Interviewer: How does the starting design sit on its target, an HTH cro/C1-type domain-containing protein from Methylobacterium?

Target sequence: MSAASCISGPSSSPMFTASGNDMRKSGSSDTQGWVIEPQRWVAQWRQIHPVKAAQCVAEAINAPARTVEKWFSGEAKPSLDYVGPILNRYGLAFVVGAMANPVPWLDDLAREERKLKLLAERRAIDEMLAEDFRRASR

Starting minibinder: DEAEKLIKELEKDFKEFEENEENYDIGKLASKIIKLFLNYYEDEKFRKKIEKFGKKLLKIIRKKIKKQ

The two are predicted to dock like this:
Amino acid sequence: MSAASCISGPSSSPMFTASGNDMRKSGSSDTQGWVIEPQRWVAQWRQIHPVKAAQCVAEAINAPARTVEKWFSGEAKPSLDYVGPILNRYGLAFVVGAMANPVPWLDDLAREERKLKLLAERRAIDEMLAEDFRRASR
Amino acid sequence: DEAEKLIKELEKDFKEFEENEENYDIGKLASKIIKLFLNYYEDEKFRKKIEKFGKKLLKIIRKKIKKQ
């Protein structure tokens, strides 16, 4: 039960560097070549883990903390070998959320997979409650 | 080629699923489909097959939801 890393409401953070570069229209390259933008994963991870995000992710997917820190700094991109652990821990919707140009069938797949997992979790909770009632009725 | 290897593995995995639906880990299918998508979806040679795998898995998941 060490889930204290999910504490919401951080204290006021200092300012970030003023990255006033308006690069919205700098795309001279074909954007279709970029399906996943790893910095979108980092942004989502910071929202999920407001404190020590990189360390939380490293523990969650069983990866070296130094490796994950390089993803957060932009020095490296996650290798595809981590897609499985990331998908298993954070779900397909998390993975799809980092895509620049998602396709409808993939959005559908992510939504239905999340629904299936929620139903399984509810069923597991129901079974735990039923067991407790049996013990109490002894 | 890695793409062709993953495609053959997925074809085999779907056959194994059809033989024993109750005990198959469909997360294994999803992981491989996403790996193919991330690397090869923009390659016209593989795009249609990746989409076919994804839609097939979508049907499997919807069927499982109805059984819940």
């Amino acid at each position: 039960m060490s889930a204290a890393s999910c504490i919401s409401g951080p204290s006021s953070s200092p300012m970030f560097t003023a990255s006033g570069n308006d690069m919205r229209k700098s795309g001279s390259s074909d954007t279709q070549g970029w399906v996943i933008e790893p910095q979108r994963w980092v942004a989502q991870w910071r929202q999920i883990h407001p404190v020590k995000a990189a360390q939380c992710v490293a523990e969650a997917i069983n990866a070296p903390a130094r490796t994950v820190e390089k993803w957060f700094s932009g020095e490296a991109k996650p290798s595809l070998d981590y897609v499985g652990p990331i998908l298993n821990r954070y779900g397909l919707a998390f993975v799809v959320g980092a895509m620049a140009n998602p396709v409808p069938w993939l959005d559908d797949l992510a939504r239905e997979e999340r629904k299936l997992k929620l139903l399984a979790e509810r069923r597991a909770i129901d079974e735990m409650l039923a067991e407790d009632f049996r013990r109490a009725s002894r | 080629d890695e793409a062709e290897k993953l495609i053959k593995e997925l074809e085999k995995d779907f056959k194994e699923f059809e033989e024993n639906e109750e005990n198959y880990d469909i997360g294994k299918l999803a992981s491989k489909i996403i790996k193919l998508f991330l690397n090869y979806y923009e390659d016209e040679k593989f795009r249609k097959k990746i989409e076919k795998f994804g839609k097939k898995l979508l049907k499997i998941i919807r069927k499982k939801i109805k059984k819940q």

Designer: Its second helix lays Ile34, Phe37 and Leu38 on a hydrophobic patch that includes the target's Val83, Leu92 and Trp105. Its third follows the target helix from Trp105 to Leu119. All structures and binding outcomes here are computed predictions, not laboratory measurements. Each design is compared with the template, the best so far.

Interviewer: What do N39H, Y41V and I61V do?

Designer: The model makes this design less likely to bind. His39 still meets the target's Leu80, but Val41 gives up tyrosine's packing and hydrogen bond with target Trp105, and Val61 no longer reaches target Glu113. Binder Phe37 also loses packing, so no single replacement stands out as the cause.

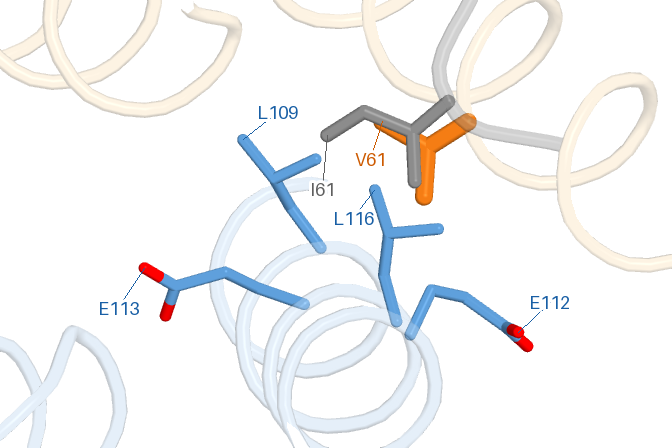
I61V beside target Leu109, Glu112, Glu113 and Leu116, with the old side chain gray, the new one orange and target residues blue. In every panel, a dashed line is a polar contact in that particular model; the text follows the consensus of the predictions, so the two can differ.

Interviewer: And I26Y with G27P?

Designer: Predicted binding is about the same. Tyr26 lies against the target's Glu113 and Leu116, where isoleucine only grazes Leu116, while Pro27 brushes target Leu87 and Asn88. The added contact brings no evident benefit.

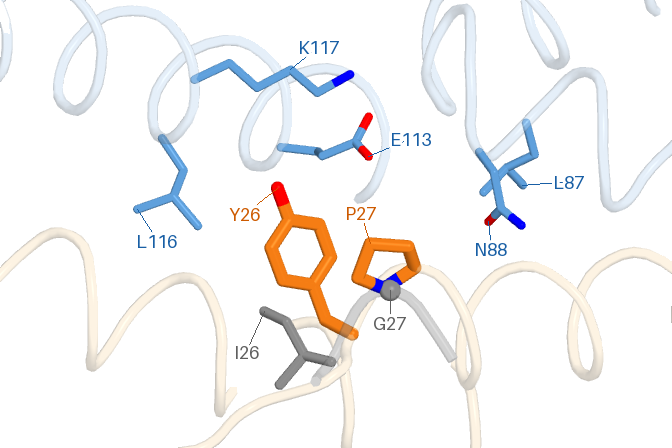
I26Y and G27P with target Leu87, Asn88, Glu113 and Leu116.

Interviewer: How about E42P, G54K and R62E?

Designer: Binding becomes far less likely, and the model finds no reliable pose. In the template, Arg62 rests on the target's Glu112, so glutamate would bring like charges together. Lys54 could also crowd target Trp105 and Leu109, and Pro42 could constrain the binder's loop.

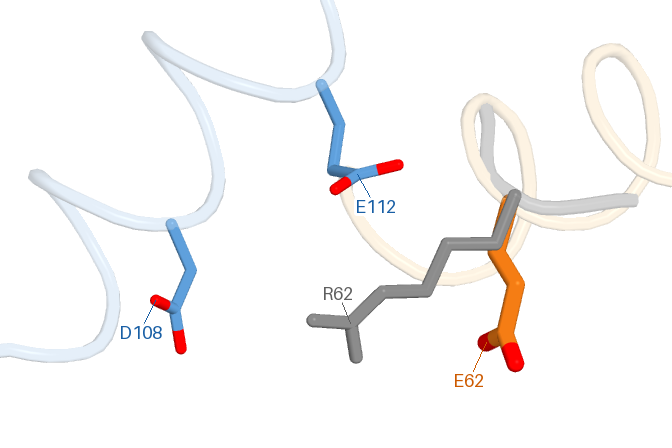
R62E near target Asp108 and Glu112, laid onto the template's pose.

Interviewer: What happens with N39L, G54F and L58H?

Designer: This design is much less likely to bind, by the model, and has no dependable placement. Gly54 sits close to the target's Trp105 and Leu109, perhaps leaving no room for a ring. The leucine against target Leu109 also becomes a more polar histidine, and the binder residue beside target Leu80 turns hydrophobic.

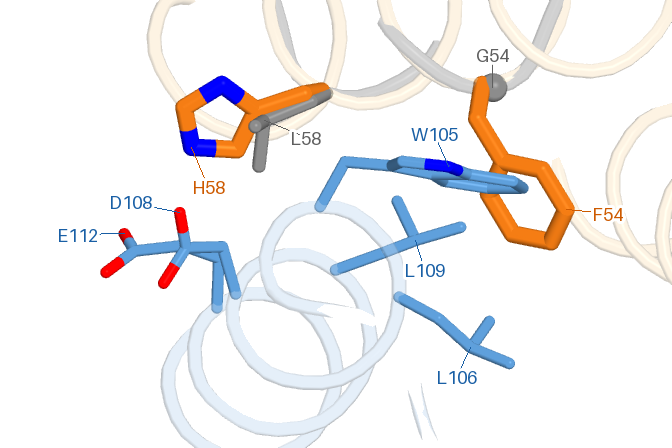
L58H and G54F near target Trp105, Asp108, Leu109 and Glu112, laid onto the template's pose.

Interviewer: What about F37H, E51K and L57K?

Designer: The predicted chance of binding drops sharply, leaving no trustworthy pose. Phe37 ordinarily nestles among the target's Met99, Val103, Trp105 and Leu106, and Leu57 covers target Leu109. Polar replacements plausibly suit neither oily site. Lys51 also reverses a charge beside target Trp105.

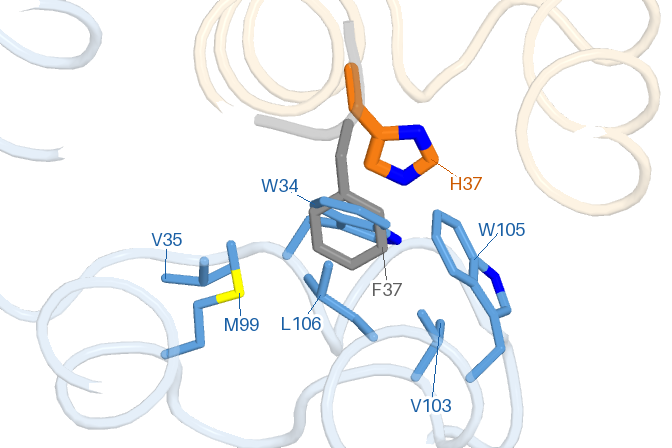
F37H with target Met99, Val103, Trp105 and Leu106.

Interviewer: Suppose E51K is paired with I34L.

Designer: The model sees little difference in binding. Leu34 keeps the target's Val83 and Leu92 and adds Leu87 and Val95. Lys51 lies against target Trp105 as glutamate does, which suggests the previous failure owes more to the other replacements.

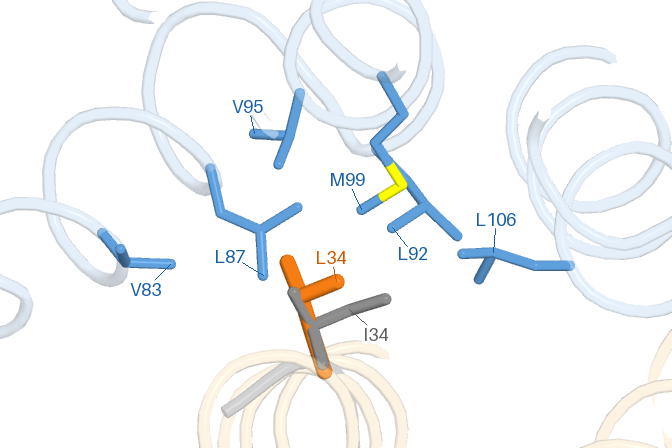
I34L among target Val83, Leu87, Leu92 and Val95.

Interviewer: And K35M with Q68N?

Designer: They leave binding about as likely, by the model. Met35 settles onto the target's Leu80 and Val83, where lysine makes scant contact. Asn68 trades packing on target Leu119 for a hydrogen bond to target Arg123.

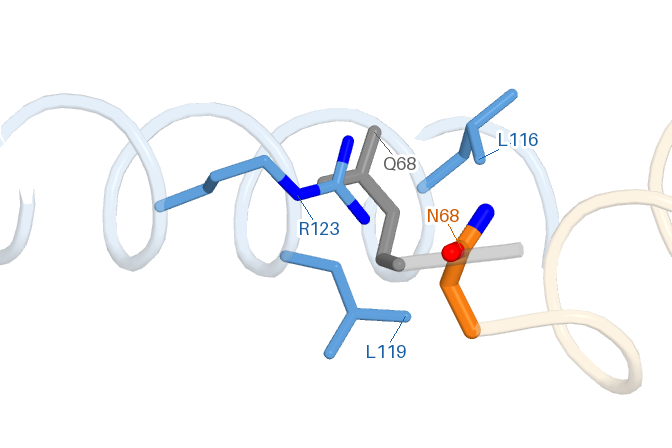
Q68N near target Leu119 and Arg123.

Interviewer: What comes of E42K, I50M and L57I?

Designer: Binding is predicted to be less likely. Ile57 keeps the target's Leu109, but Met50 only skims target Trp105, and Lys42 loses glutamate's light contact with the target loop around Thr31. Binder Tyr41 also drops its hydrogen bond to Trp105, so looser packing around that ring may contribute.

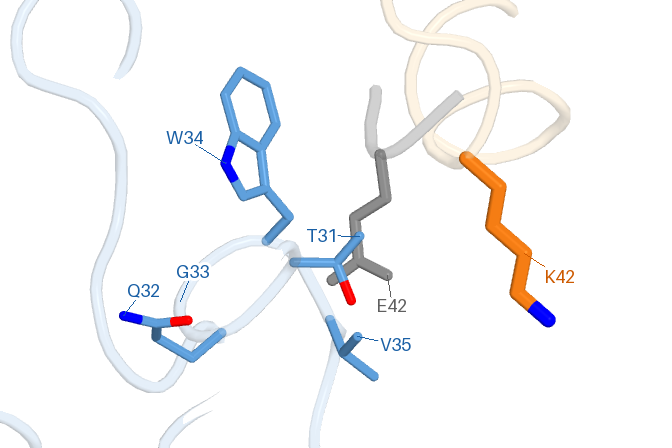
E42K beside target Thr31, Trp34 and Val35.

Interviewer: What about S31I and I50W?

Designer: The model rates binding far less likely and cannot place the binder with confidence. Ile50 already touches the target's Trp105, so tryptophan may be too bulky. Isoleucine also replaces a small polar serine near target Gly84 and Leu87, and either change could be responsible.

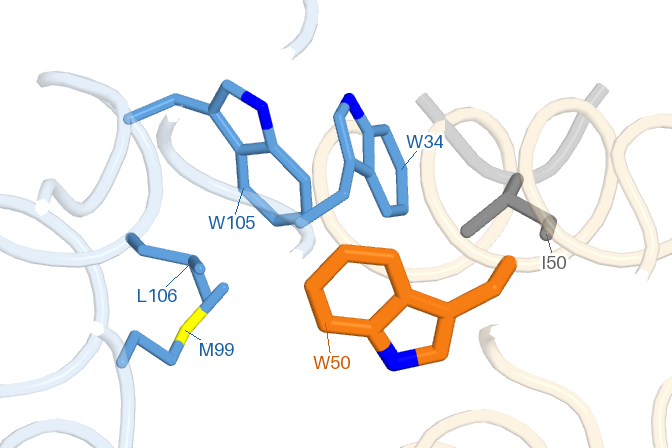
I50W with target Trp34, Met99, Trp105 and Leu106.

Interviewer: How do Y41A and L58K fare?

Designer: The predicted likelihood of binding holds steady. Ala41 abandons the target's Val103 and Trp105, while Lys58 loses target Leu109 but forms a salt bridge with target Asp108. Binder Arg62 gains another with target Glu112. These charge pairs may compensate, or the tyrosine may matter little.

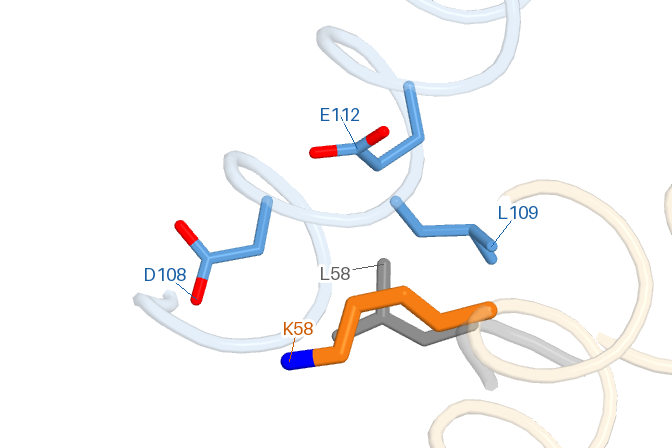
L58K beside target Asp108, Leu109 and Glu112.

Interviewer: And I26Y together with A30R?

Designer: This design is more likely to bind, by the model, and becomes the template. Alanine hardly reaches the target's Leu87, whereas Arg30 lies along it, hydrogen-bonds to target Asn88 and forms a salt bridge with target Glu113. Tyr26 rests on target Leu116. Arginine's long, charged side chain is the likelier contributor, though it is never tested alone.

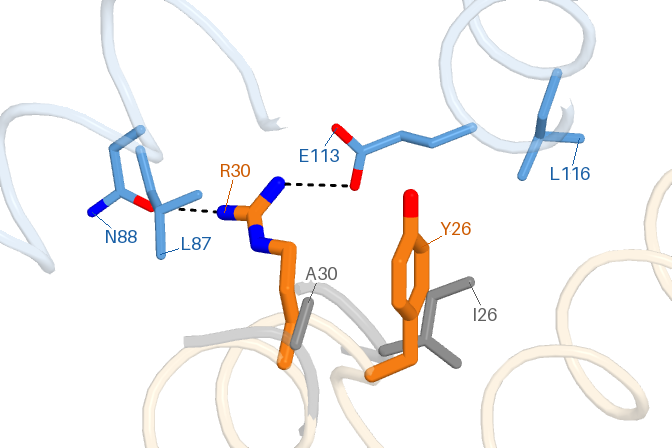
A30R and I26Y with target Leu87, Asn88, Glu113 and Leu116.

Interviewer: What follows from F37I and E42L?

Designer: The model finds binding much less likely. Ile37 retains only the target's Trp105, losing Met99, Val103 and Leu106. Leu42 gains packing on target Trp34 and Val35, but that apparently cannot make up for a pocket left without its broad aromatic ring.

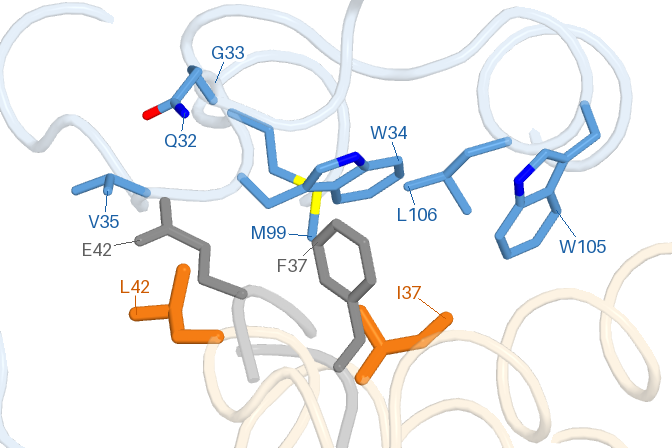
F37I and E42L with target Trp34, Val35, Met99, Trp105 and Leu106.

Interviewer: What about S31N, I61V and I65V?

Designer: The predicted chance of binding rises, and all are carried forward. Asn31 packs against the target's Leu87 and hydrogen-bonds to its Asn88, where serine offers only a glancing touch. The smaller valines still meet the target helix, Val61 at Leu109 and Glu112, Val65 at Lys115 and Leu116. I61V also appears in an earlier losing design, so shrinking it is no general recipe.

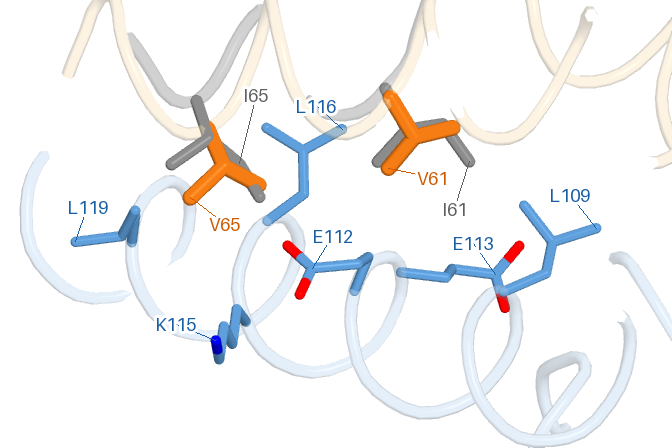
I65V and I61V along target Leu109, Glu112, Lys115 and Leu116.

Interviewer: And F37Y with R62K?

Designer: Binding is more likely again, by the model, making this the template. Tyr37 keeps an aromatic ring against the target's Val103, Trp105 and Leu106, though it loses Trp34 and Met99. Lys62 stays on target Glu112 without arginine's salt bridge to Asp108. The contacts do not explain the gain.

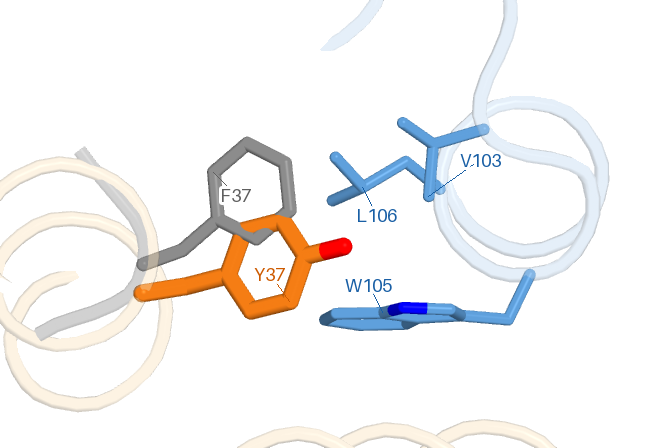
F37Y with target Val103, Trp105 and Leu106, the old binder laid onto the new pose.

Interviewer: What do I34V and Q68N change?

Designer: Very little in predicted binding. The shorter Val34 keeps the target's Leu87 but loses Leu92 and Trp105, while binder Ile33 picks up Trp105. Asn68 preserves glutamine's contacts with target Leu119 and Arg123.

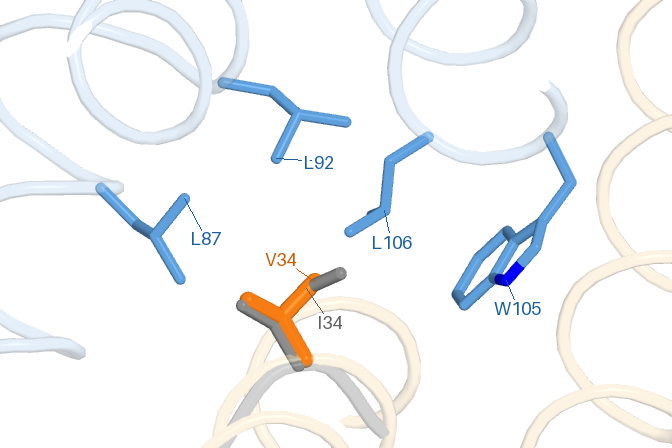
I34V near target Leu87, Leu92 and Trp105.

Interviewer: How about E51D and K64L?

Designer: By the model, the pair makes binding less likely. Asp51 exchanges packing on the target's Trp105 for a hydrogen bond, and Leu64 sits more fully on target Leu116 than lysine does. Glutamate and lysine both cover Trp105 from binder position 51, so side-chain length may matter there.

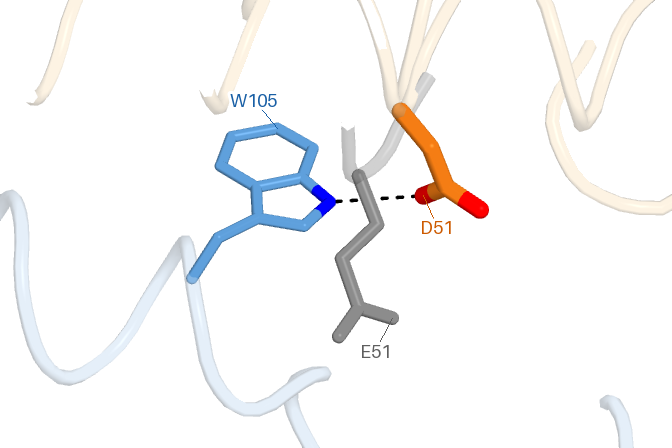
E51D beside target Trp105.

Interviewer: What happens with I34L, K35M and E42A?

Designer: The modelled likelihood of binding falls steeply. Leu34 trades the target's Leu92 and Trp105 for Leu106, Met35 adds target Leu80, and Ala42 loses glutamate's contacts with target Asp30 and Thr31. I34L and K35M are each tolerated in earlier designs, which casts suspicion on E42A, though the template has since changed.

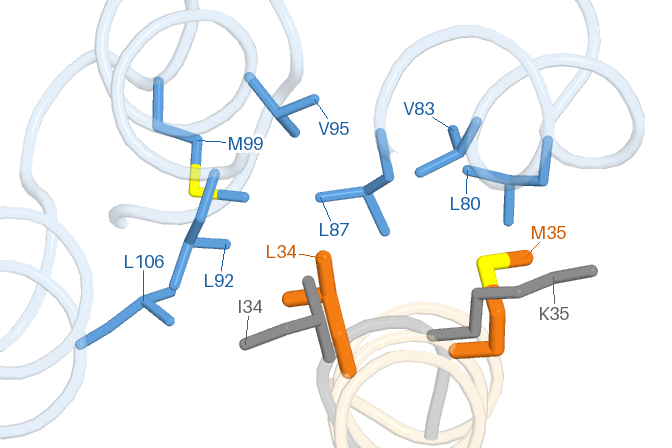
I34L and K35M with target Leu80, Val83, Leu87, Leu92 and Leu106.

Interviewer: And I33R with L38V?

Designer: This design is far less likely to bind, with no convincing pose from the model. Valine may fall short of the target's Ile36 and Val83, which Leu38 covers. Arg33 would also put a charge where isoleucine skims target Trp105.

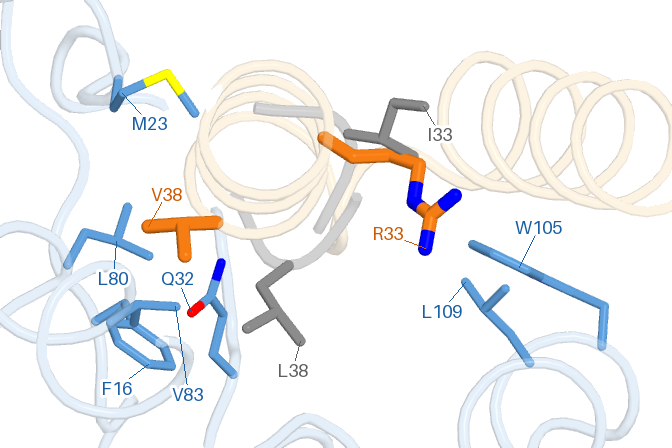
L38V and I33R near target Leu80, Val83 and Trp105, laid onto the template's pose.

Interviewer: What about E2H and Y41A?

Designer: Predicted binding is essentially unchanged. Binder position 2 makes no lasting target contact either way. Ala41 touches the target's Trp34 where tyrosine touches Val35, again suggesting that this ring is dispensable.

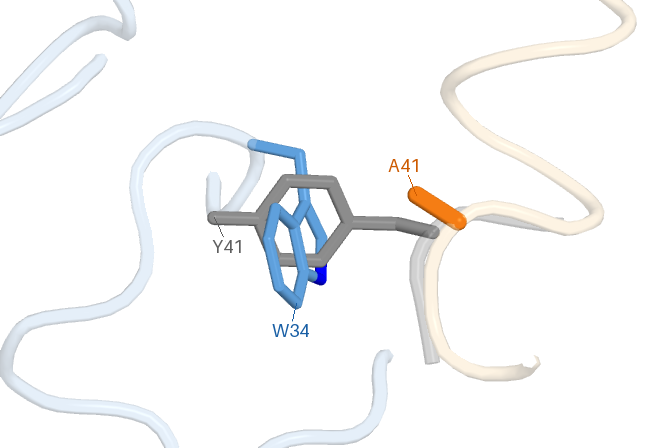
Y41A beside target Trp34, the old binder laid onto the new pose.

Interviewer: Which design comes out best overall?

Designer: The one carrying I26Y, A30R, S31N, F37Y, I61V, R62K and I65V. The model rates it far more likely to bind than the start and is confident in its interface.

Final sequence: DEAEKLIKELEKDFKEFEENEENYDYGKLRNKIIKLYLNYYEDEKFRKKIEKFGKKLLKIVKKKVKKQ

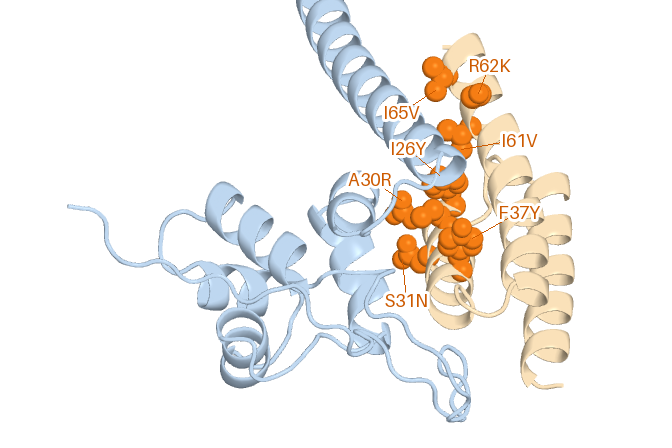
The whole final complex, with the target pale blue, the binder pale orange and side chains that differ from the start as orange spheres.

Interviewer: So what does this target want from a binder?

Designer: The predictions favor a hydrophobic center: an aromatic ring at binder position 37 against target Val103, Trp105 and Leu106, an aliphatic side chain at 34, and leucine at 38. Beside it, they favor Arg30 reaching target Glu113 and Asn31 hydrogen-bonding to target Asn88. On the binder's third helix, valines suffice at 61 and 65, while a positive residue at 62 suits target Glu112.

Designs fare worse when they enlarge binder Gly54 or Ile50, remove the large ring at 37, shorten Leu38 or Glu51, put an acid at 62, or replace Glu42. Those replacements all come with others, so each warning is an inference.